Student: What surface does this minibinder cover on its target, an SRPBCC domain-containing protein?

Tutor: It covers a largely hydrophobic helical stretch, along with neighboring loop and strand residues. The binder has 64 residues and lays two helices against this surface. Every structure and outcome we discuss comes from computational prediction, and none is measured.

Student: Here is the target sequence: MATFRVTTLVAAPPERAFATWTDLDRFPEWIGGVTGVTDRVGSIDQAGSRYTVKFGRMASPTEILAVERPWHIRTRFGNAILKGESDVRFAAEGGGTRIQQEFVTRGFISAIFGRIFAMGSYRGSFRGELETFRRLVEREAAESARLKPGQPEPGEAKPGEPKPRGE

And here is the starting binder, our first parent sequence: MSEEERLSEDEREFLLRIARDAYDVYVRAIRRIDRGEDVDEGIEHAITALLAIAIVRYLLRRYA

Predicted complex (target, then binder):
């Protein structure tokens, strides 16, 4: 088993960051190699929901294991080559959102490949994807602010029902 | 029956990318060892890289 963690800070409230991160139709815009998402069953807001992420002809079936909008989504994904779980957490920070994603590989082969990703140039590819995501979500937030001049993103987005972080 | 598991062209290409990335890890690890910088970690990275390449070779031959 190997873990790999990435983090980014975006200038948008957690609800907007979560909505963009989980917008399956937008995956090709920021996730490298994704050409689309198919075979959707259920809602992104419901554990047990499934969808298939397509990388050209390669398929990565995905199941939502846990979700609590806008704070947390955990998924299981895999194909014949690489299997794992993604745990993504969103936290309000300084008027924006800190996003932490942890990948956990499943099985011996996936663990070895995961270590290569952590050691190799794929780390740079992940940084590029996260930068693209940041620009995407911040552009969307800026457009919303133009529709409501003078109203920043809600500074009280965190008064909702945050999950306990110390499980 | 679903026992006929073969690699798609995209899966094959993905494996070859992993092998290329592992080669880069190996080269950097050897350079660290040669310079005497964090030699134990360099050896670990080199071994991991060779193992990844061997796994890619195995999968490409097994499921081609």
């Amino acid at each position: 088993m190997a873990t790999f963690r990435v983090t980014t800070l975006v200038a948008a409230p957690p609800e907007r960051a979560f909505a963009t991160w989980t917008d399956l139709d937008r995956f090709p815009e920021w996730i490298g190699g994704v050409t689309g998402v198919t075979d959707r069953v259920g809602s992104i807001d419901q554990a047990g929901s499934r969808y298939t992420v397509k990388f050209g002809r390669m398929a990565s079936p995905t199941e939502i294991l846990a979700v609590e909008r806008p704070w947390h989504i955990r998924t299981r994904f895999g194909n014949a080559i690489l299997k794992g779980e993604s745990d993504v957490r969103f936290a309000a920070e300084g008027g924006g959102t800190r996003i932490q994603q942890e990948f956990v590989t499943r099985g011996f082969i996936s663990a070895i490949f995961g270590r290569i990703f952590a050691m190799g140039s794929y780390r740079g590819s992940f940084r590029g994807e996260l930068e693209t995501f940041r620009r995407l979500v911040e552009r969307e937030a800026a457009e919303s602010a133009r529709l409501k001049p003078g109203q920043p993103e809600p500074g009280e987005a965190k008064p909702g029902e945050p999950k306990p972080r110390g499980e | 029956m679903s026992e006929e598991e073969r690699l798609s062209e995209d899966e094959r290409e993905f494996l070859l990318r992993i092998a290329r990335d592992a080669y880069d890890v190996y080269v950097r690890a050897i350079r660290r060892i040669d310079r005497g910088e964090d030699v134990d970690e360099g050896i670990e990275h080199a071994i991991t890289a060779l193992l990844a390449i061997a796994i890619v070779r195995y999968l490409l031959r097994r499921y081609a």

What does A22L do?

Tutor: A22L is predicted to weaken binding greatly. In helix 1 of the binder, Ala22 rests against the target's Ile116, and with leucine there the binder can no longer be placed reliably. The likely reason is that this spot has room for a methyl group but not for a larger, branched side chain.

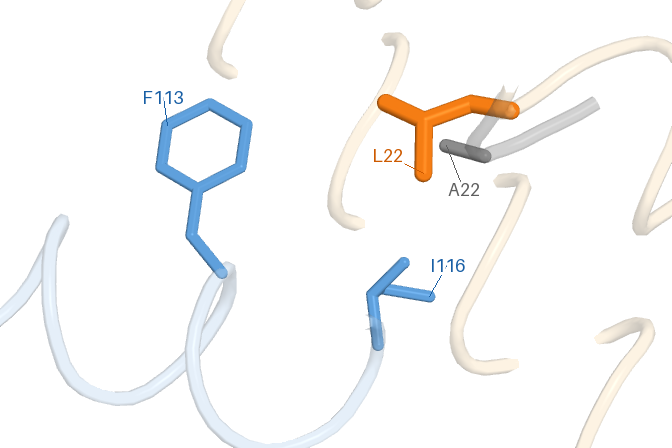
The A22L substitution beside target Phe113 and Ile116, with the old side chain in gray, the new one in orange and target residues in blue. Here and below, any dashes link polar atoms that lie close in one sampled model; the text counts only contacts that most of the models share.

Student: How about E9F?

Tutor: It scores about level with the parent sequence, which stays as it is. Glutamate and phenylalanine at this helix 1 position both only graze the target's Arg57, so the ring seems to find little to work with.

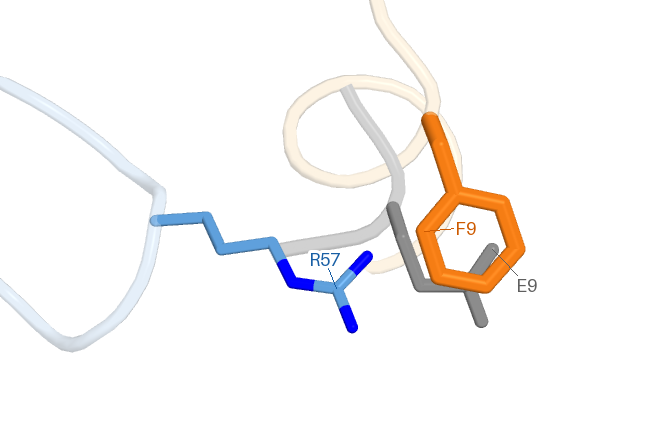
The E9F substitution near target Arg57.

Student: What happens with L59M?

Tutor: L59M is computed to be favorable, and this mutant becomes the parent sequence. Leu59, in binder helix 2, lies against target Ile109 and Phe113. Methionine keeps Phe113 and meets Ile81 in place of Ile109. Its flexible, unbranched chain may settle more easily among these hydrophobic residues.

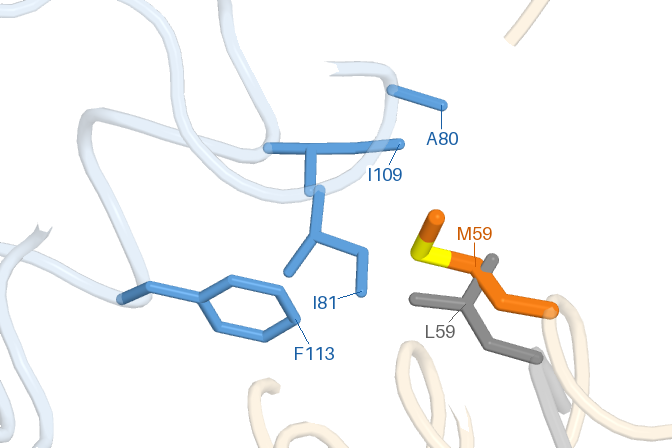
The L59M substitution with target Ala80, Ile81, Ile109 and Phe113.

Student: And D10M, in helix 1?

Tutor: That is predicted to diminish binding. The binder's Asp10 makes a hydrogen bond to the backbone of Arg57, in a target loop. Methionine loses that bond and only brushes target Phe55, Arg57 and Met58, apparently too little to compensate.

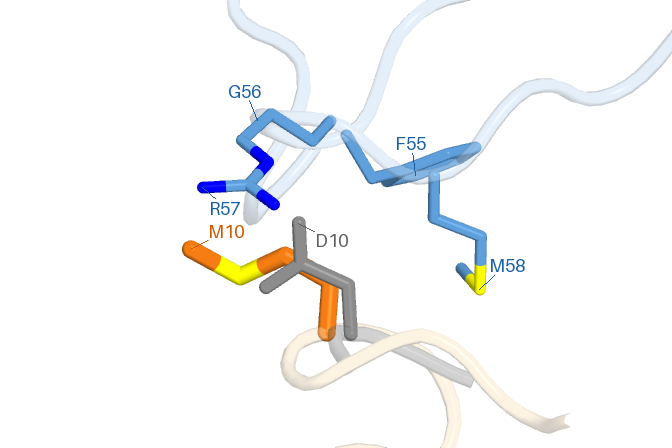
The D10M substitution with target Phe55, Gly56, Arg57 and Met58.

Student: What about methionine one position along, E11M?

Tutor: This mutant scores below the parent sequence. The binder's Glu11 leans on target Met58 and Ile81, and methionine touches the same residues, so the contacts do not explain the drop.

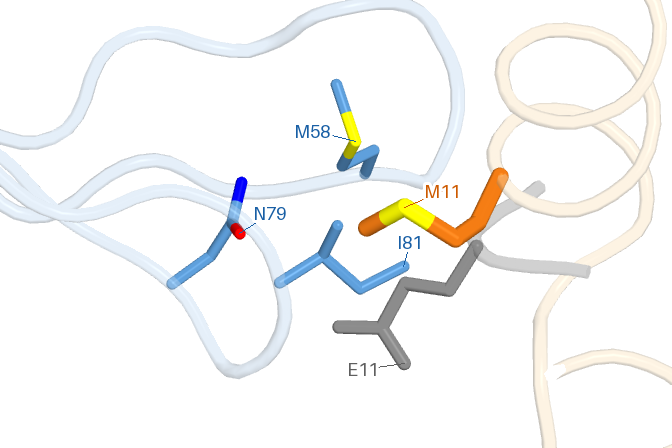
The E11M substitution with target Met58, Asn79 and Ile81.

Student: How does D10S fare?

Tutor: It is computed to be unfavorable. The hydrogen bond to the target's Arg57 backbone disappears, and serine only skims the stretch from Phe55 to Met58. Serine can form hydrogen bonds, but it may lack the reach or charge that lets aspartate form this one.

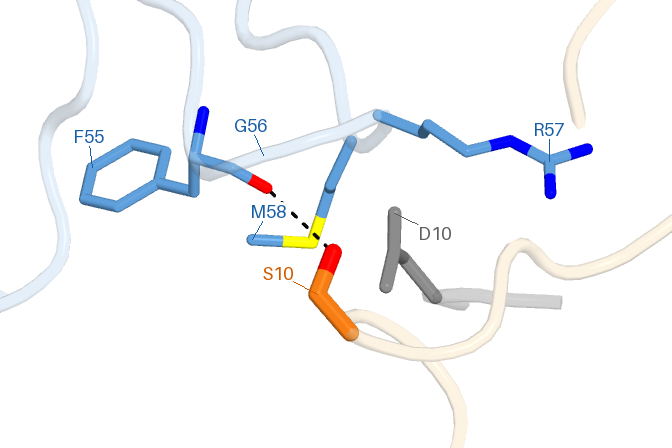
The D10S substitution with target Phe55, Gly56, Arg57 and Met58.

Student: What does T48I do in helix 2?

Tutor: T48I is predicted to boost binding, and it joins L59M in the parent sequence. The binder's Thr48 touches target Arg115 and Met119, whereas isoleucine keeps only Arg115. Elsewhere, binder Asp21 gains a hydrogen bond to target Ser121. A nonpolar side chain may suit the aliphatic stem of the arginine better than a hydroxyl does, and the new bond may help as well.

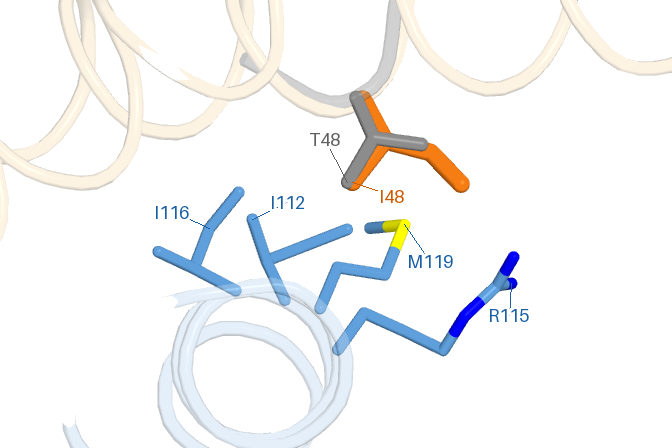
The T48I substitution with target Ile112, Arg115, Ile116 and Met119.

Student: And if D10S is made in this parent sequence?

Tutor: Here it is predicted to weaken binding sharply. Binder Asp10 sits against target Gly56 and Arg57 and bonds to the Arg57 backbone, while serine makes only glancing contact. Binder Leu51 picks up target Phe108, but that evidently does not make up for the loosened hold on the loop.

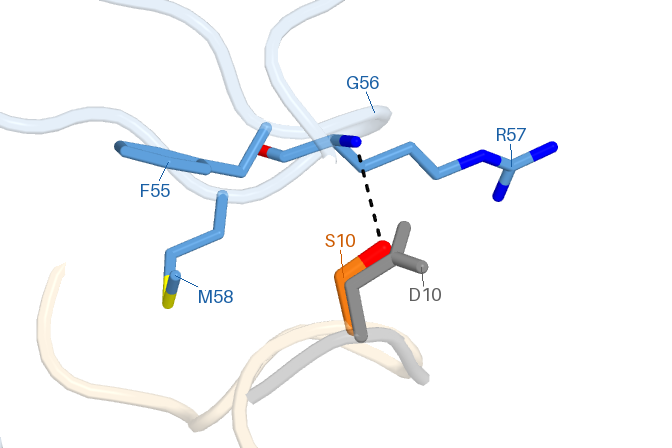
The D10S substitution beside target Phe55, Gly56, Arg57 and Met58.

Student: What comes of I18V+D21G+L51K?

Tutor: The mutant scores far below the parent sequence. In helix 1, Val18 still meets target Phe113 and Phe117, though with a smaller side chain. Gly21 gives up the hydrogen bond to target Ser121 and most of the contact with Tyr122. In helix 2, Lys51 still touches target Ile112, but brings a charge to a hydrophobic spot.

Elsewhere, binder Asp24 and Val25 gain contact with target Tyr122 and Ile116 respectively, and binder Arg28 loses its hydrogen bond to the target's Met119 backbone. Glycine also tends to destabilize helices. Any of the substitutions could contribute, and their effects cannot be separated.

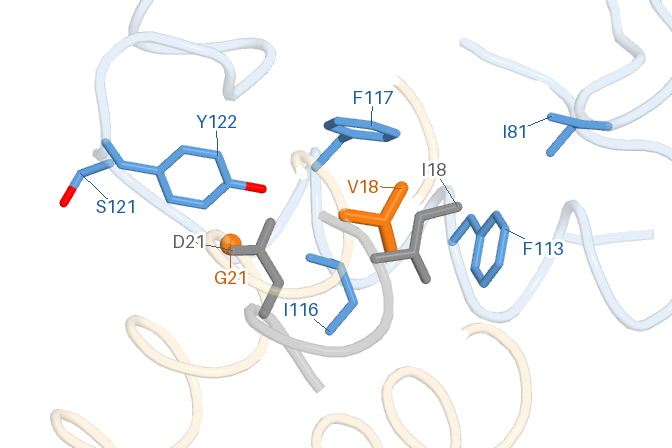
The I18V and D21G substitutions with target Ile81, Phe113, Ile116, Phe117, Ser121 and Tyr122.

Student: What is the prediction for E11Y?

Tutor: It is computed to be unfavorable. In this parent sequence, binder Glu11 touches target Met58, and tyrosine adds Ile81. The binder's Val25 and Met59 also gain target Ile116 and Ile109 respectively. However, binder Asp10 loses target Gly56, and binder Phe14 loses target Phe117. The ring may shift helix 1, though methionine also does worse here, so glutamate may offer something the contacts do not reveal.

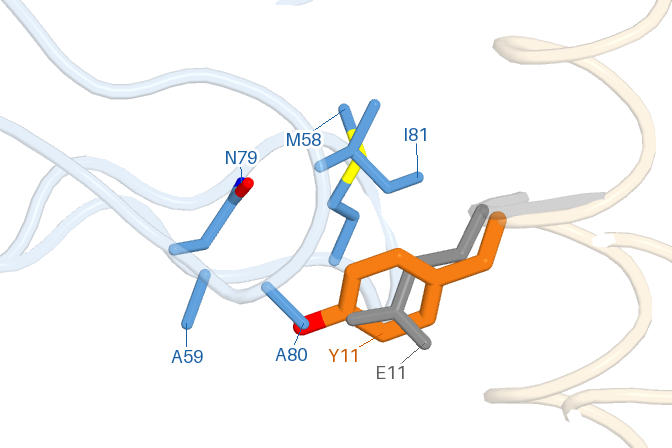
The E11Y substitution with target Met58, Ala59, Asn79, Ala80 and Ile81.

Student: And D10I+R17L+H45Q?

Tutor: Together they are predicted to diminish binding greatly. Binder Ile10 lies against target Arg57 and Met58 without the backbone hydrogen bond. In helix 1, Arg17 rests on target Tyr122, whereas leucine only grazes Arg123. In helix 2, Gln45 keeps the histidine's contact with target Met119, and Leu51 gains target Phe108. The loss fits the other Asp10 substitutions, but it cannot be pinned on that position alone.

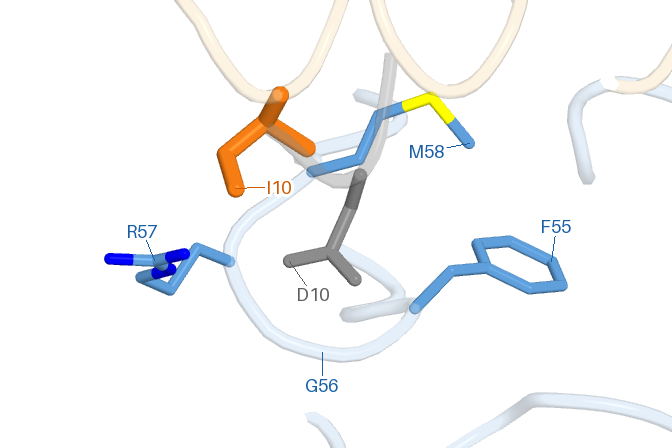
The D10I substitution with target Phe55, Gly56, Arg57 and Met58.

Student: How does I18W+E44A+M59S turn out?

Tutor: It is computed to be highly unfavorable, and no dependable bound arrangement emerges. In the parent sequence, Ile18 nestles against target Phe113 and Phe117, Glu44 in helix 2 forms a salt bridge with target Arg115, and Met59 touches target Ile81 and Phe113. Tryptophan may crowd the phenylalanines, alanine cannot form a salt bridge, and serine offers little hydrophobic surface. Which matters most is unresolved.

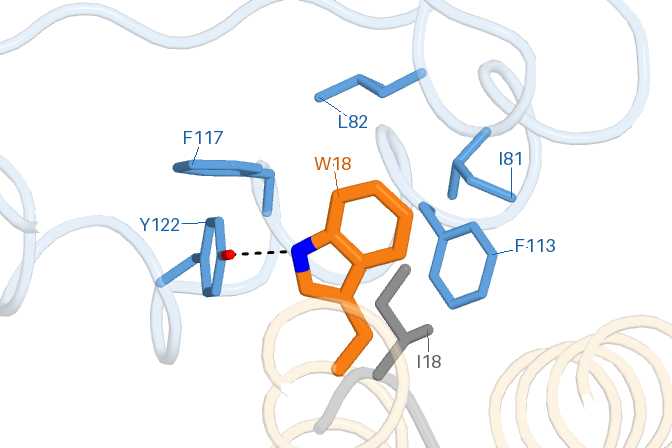
The I18W substitution with target Ile81, Leu82, Phe113, Phe117 and Tyr122.

Student: What about R17W on its own?

Tutor: R17W is predicted to weaken binding. Tryptophan trades the arginine's contact with target Tyr122 for one with Phe117, and binder Asp10 slips away from target Gly56. A long, flexible, charged side chain may suit the area around the tyrosine better than a hydrophobic one.

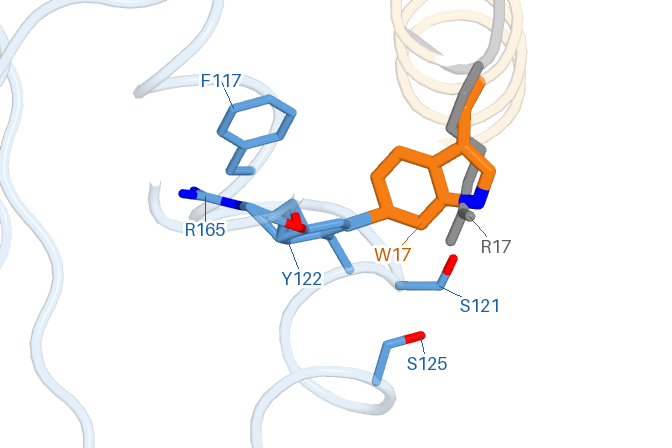
The R17W substitution with target Phe117, Ser121, Tyr122, Ser125 and Arg165.

Student: What does M1F+F14W+I18R give?

Tutor: It scores far below the parent sequence, and the binder's position on the target becomes uncertain. Binder Met1, in a loop, has no lasting contact to lose. Phe14 in helix 1, however, sits among target Met58, Ile81, Leu82, Phe117 and Tyr122, with binder Ile18 close by on Phe113 and Phe117. A larger ring and a buried charge could each disrupt this hydrophobic cluster, though neither is tested alone.

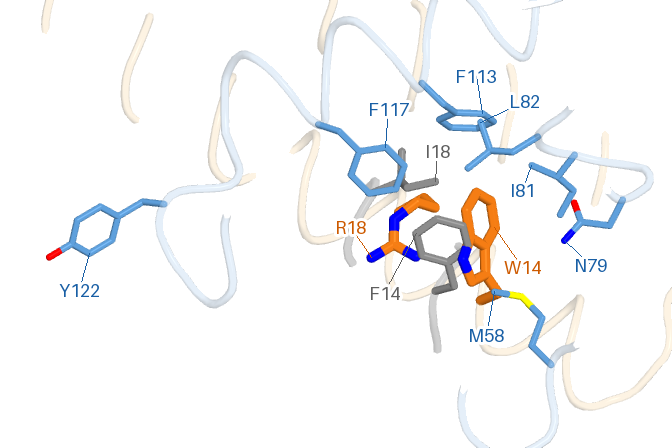
The F14W and I18R substitutions with target Met58, Asn79, Ile81, Leu82, Phe113, Phe117 and Tyr122.

Student: And V25I+D34E+G42A?

Tutor: This mutant is predicted to strengthen binding, and all three substitutions enter the parent sequence. In helix 1, Val25 touches target Met119, and the longer isoleucine reaches Ile116 too. Binder Ser8 now meets target Arg57, while binder Asp21 nestles against target Ser121 and adds a hydrogen bond to its backbone.

Position 34 in helix 1 and position 42 in helix 2 make no persistent target contact before or after, although alanine may steady a helix better than glycine. Closer packing and a firmer helix are both plausible, so no single substitution gets the credit.

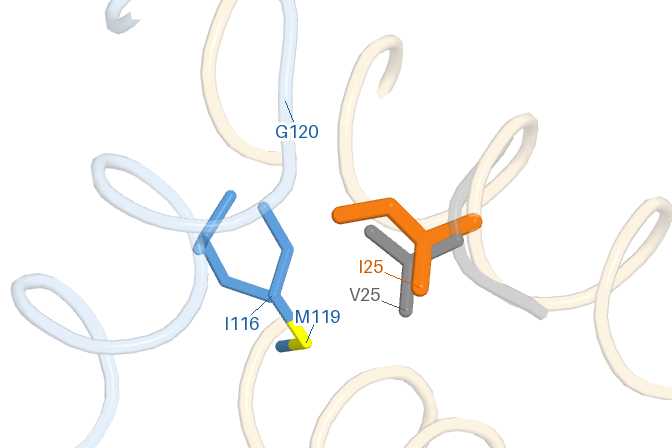
The V25I substitution with target Ile116, Met119 and Gly120.

Student: What happens with H45F?

Tutor: H45F is predicted to diminish binding by a wide margin. Histidine and phenylalanine both rest on target Met119, and the visible loss lies elsewhere, between binder Phe14 and target Leu82. That hardly explains so large an effect.

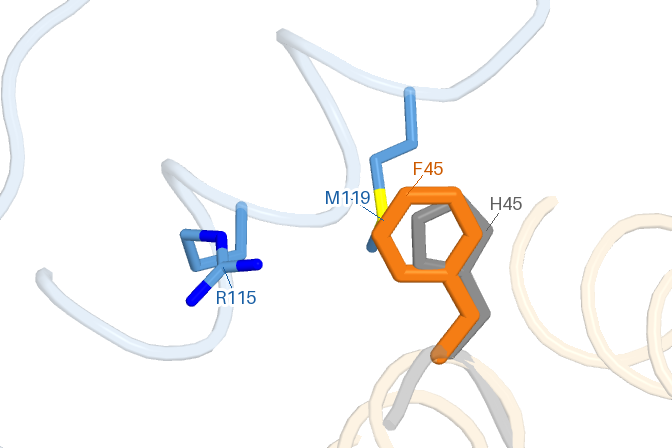
The H45F substitution with target Arg115 and Met119.

Student: Which design comes out best overall?

Tutor: The one carrying V25I+D34E+G42A+T48I+L59M. It scores far above the starting binder, and its interface is predicted with confidence.

Its sequence is: MSEEERLSEDEREFLLRIARDAYDIYVRAIRRIERGEDVDEAIEHAIIALLAIAIVRYMLRRYA

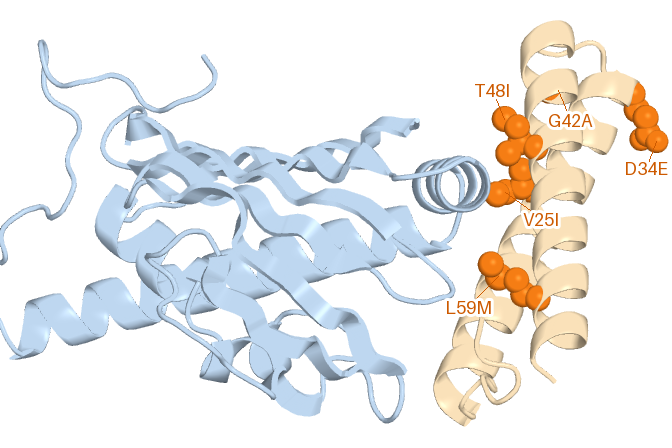
The whole final complex, with the target in pale blue, the binder in pale orange and side chains that differ from the start as orange spheres.

Student: So what does this target want from a binder?

Tutor: The predictions favor a closely fitted hydrophobic face. On binder helix 1, Phe14, Leu15 and Ile18 cover the target patch around Ile81, Phe113 and Phe117. A small Ala22 fits against target Ile116, and Ile25 spans target Ile116 and Met119. On helix 2, Leu51, Ala52, Ile55 and Val56 line target Ile109, Ile112, Phe113 and Ile116. Isoleucine is favored over threonine at binder position 48, and methionine over leucine at 59, where it ends up against target Ile109 and Phe113.

Around that face, the predictions favor keeping specific polar side chains. Binder Asp10 bonds to the target's Arg57 backbone and has the clearest support. In the final design, binder Arg17 bonds to target Ser121 and Ser125, Asp21 bonds to target Ser121, and Glu44 pairs with target Arg115, although Asp21 and Glu44 are never changed alone. The binder's Glu11 and His45 are also preferred to the hydrophobic replacements tried, for reasons that remain unclear.

The predictions argue against extra bulk at binder position 22, replacing Asp10, and assuming that a more hydrophobic rim makes a better interface. With less certainty, since the evidence comes from combined substitutions, they also argue against enlarging Phe14 or changing the size or charge of Ile18.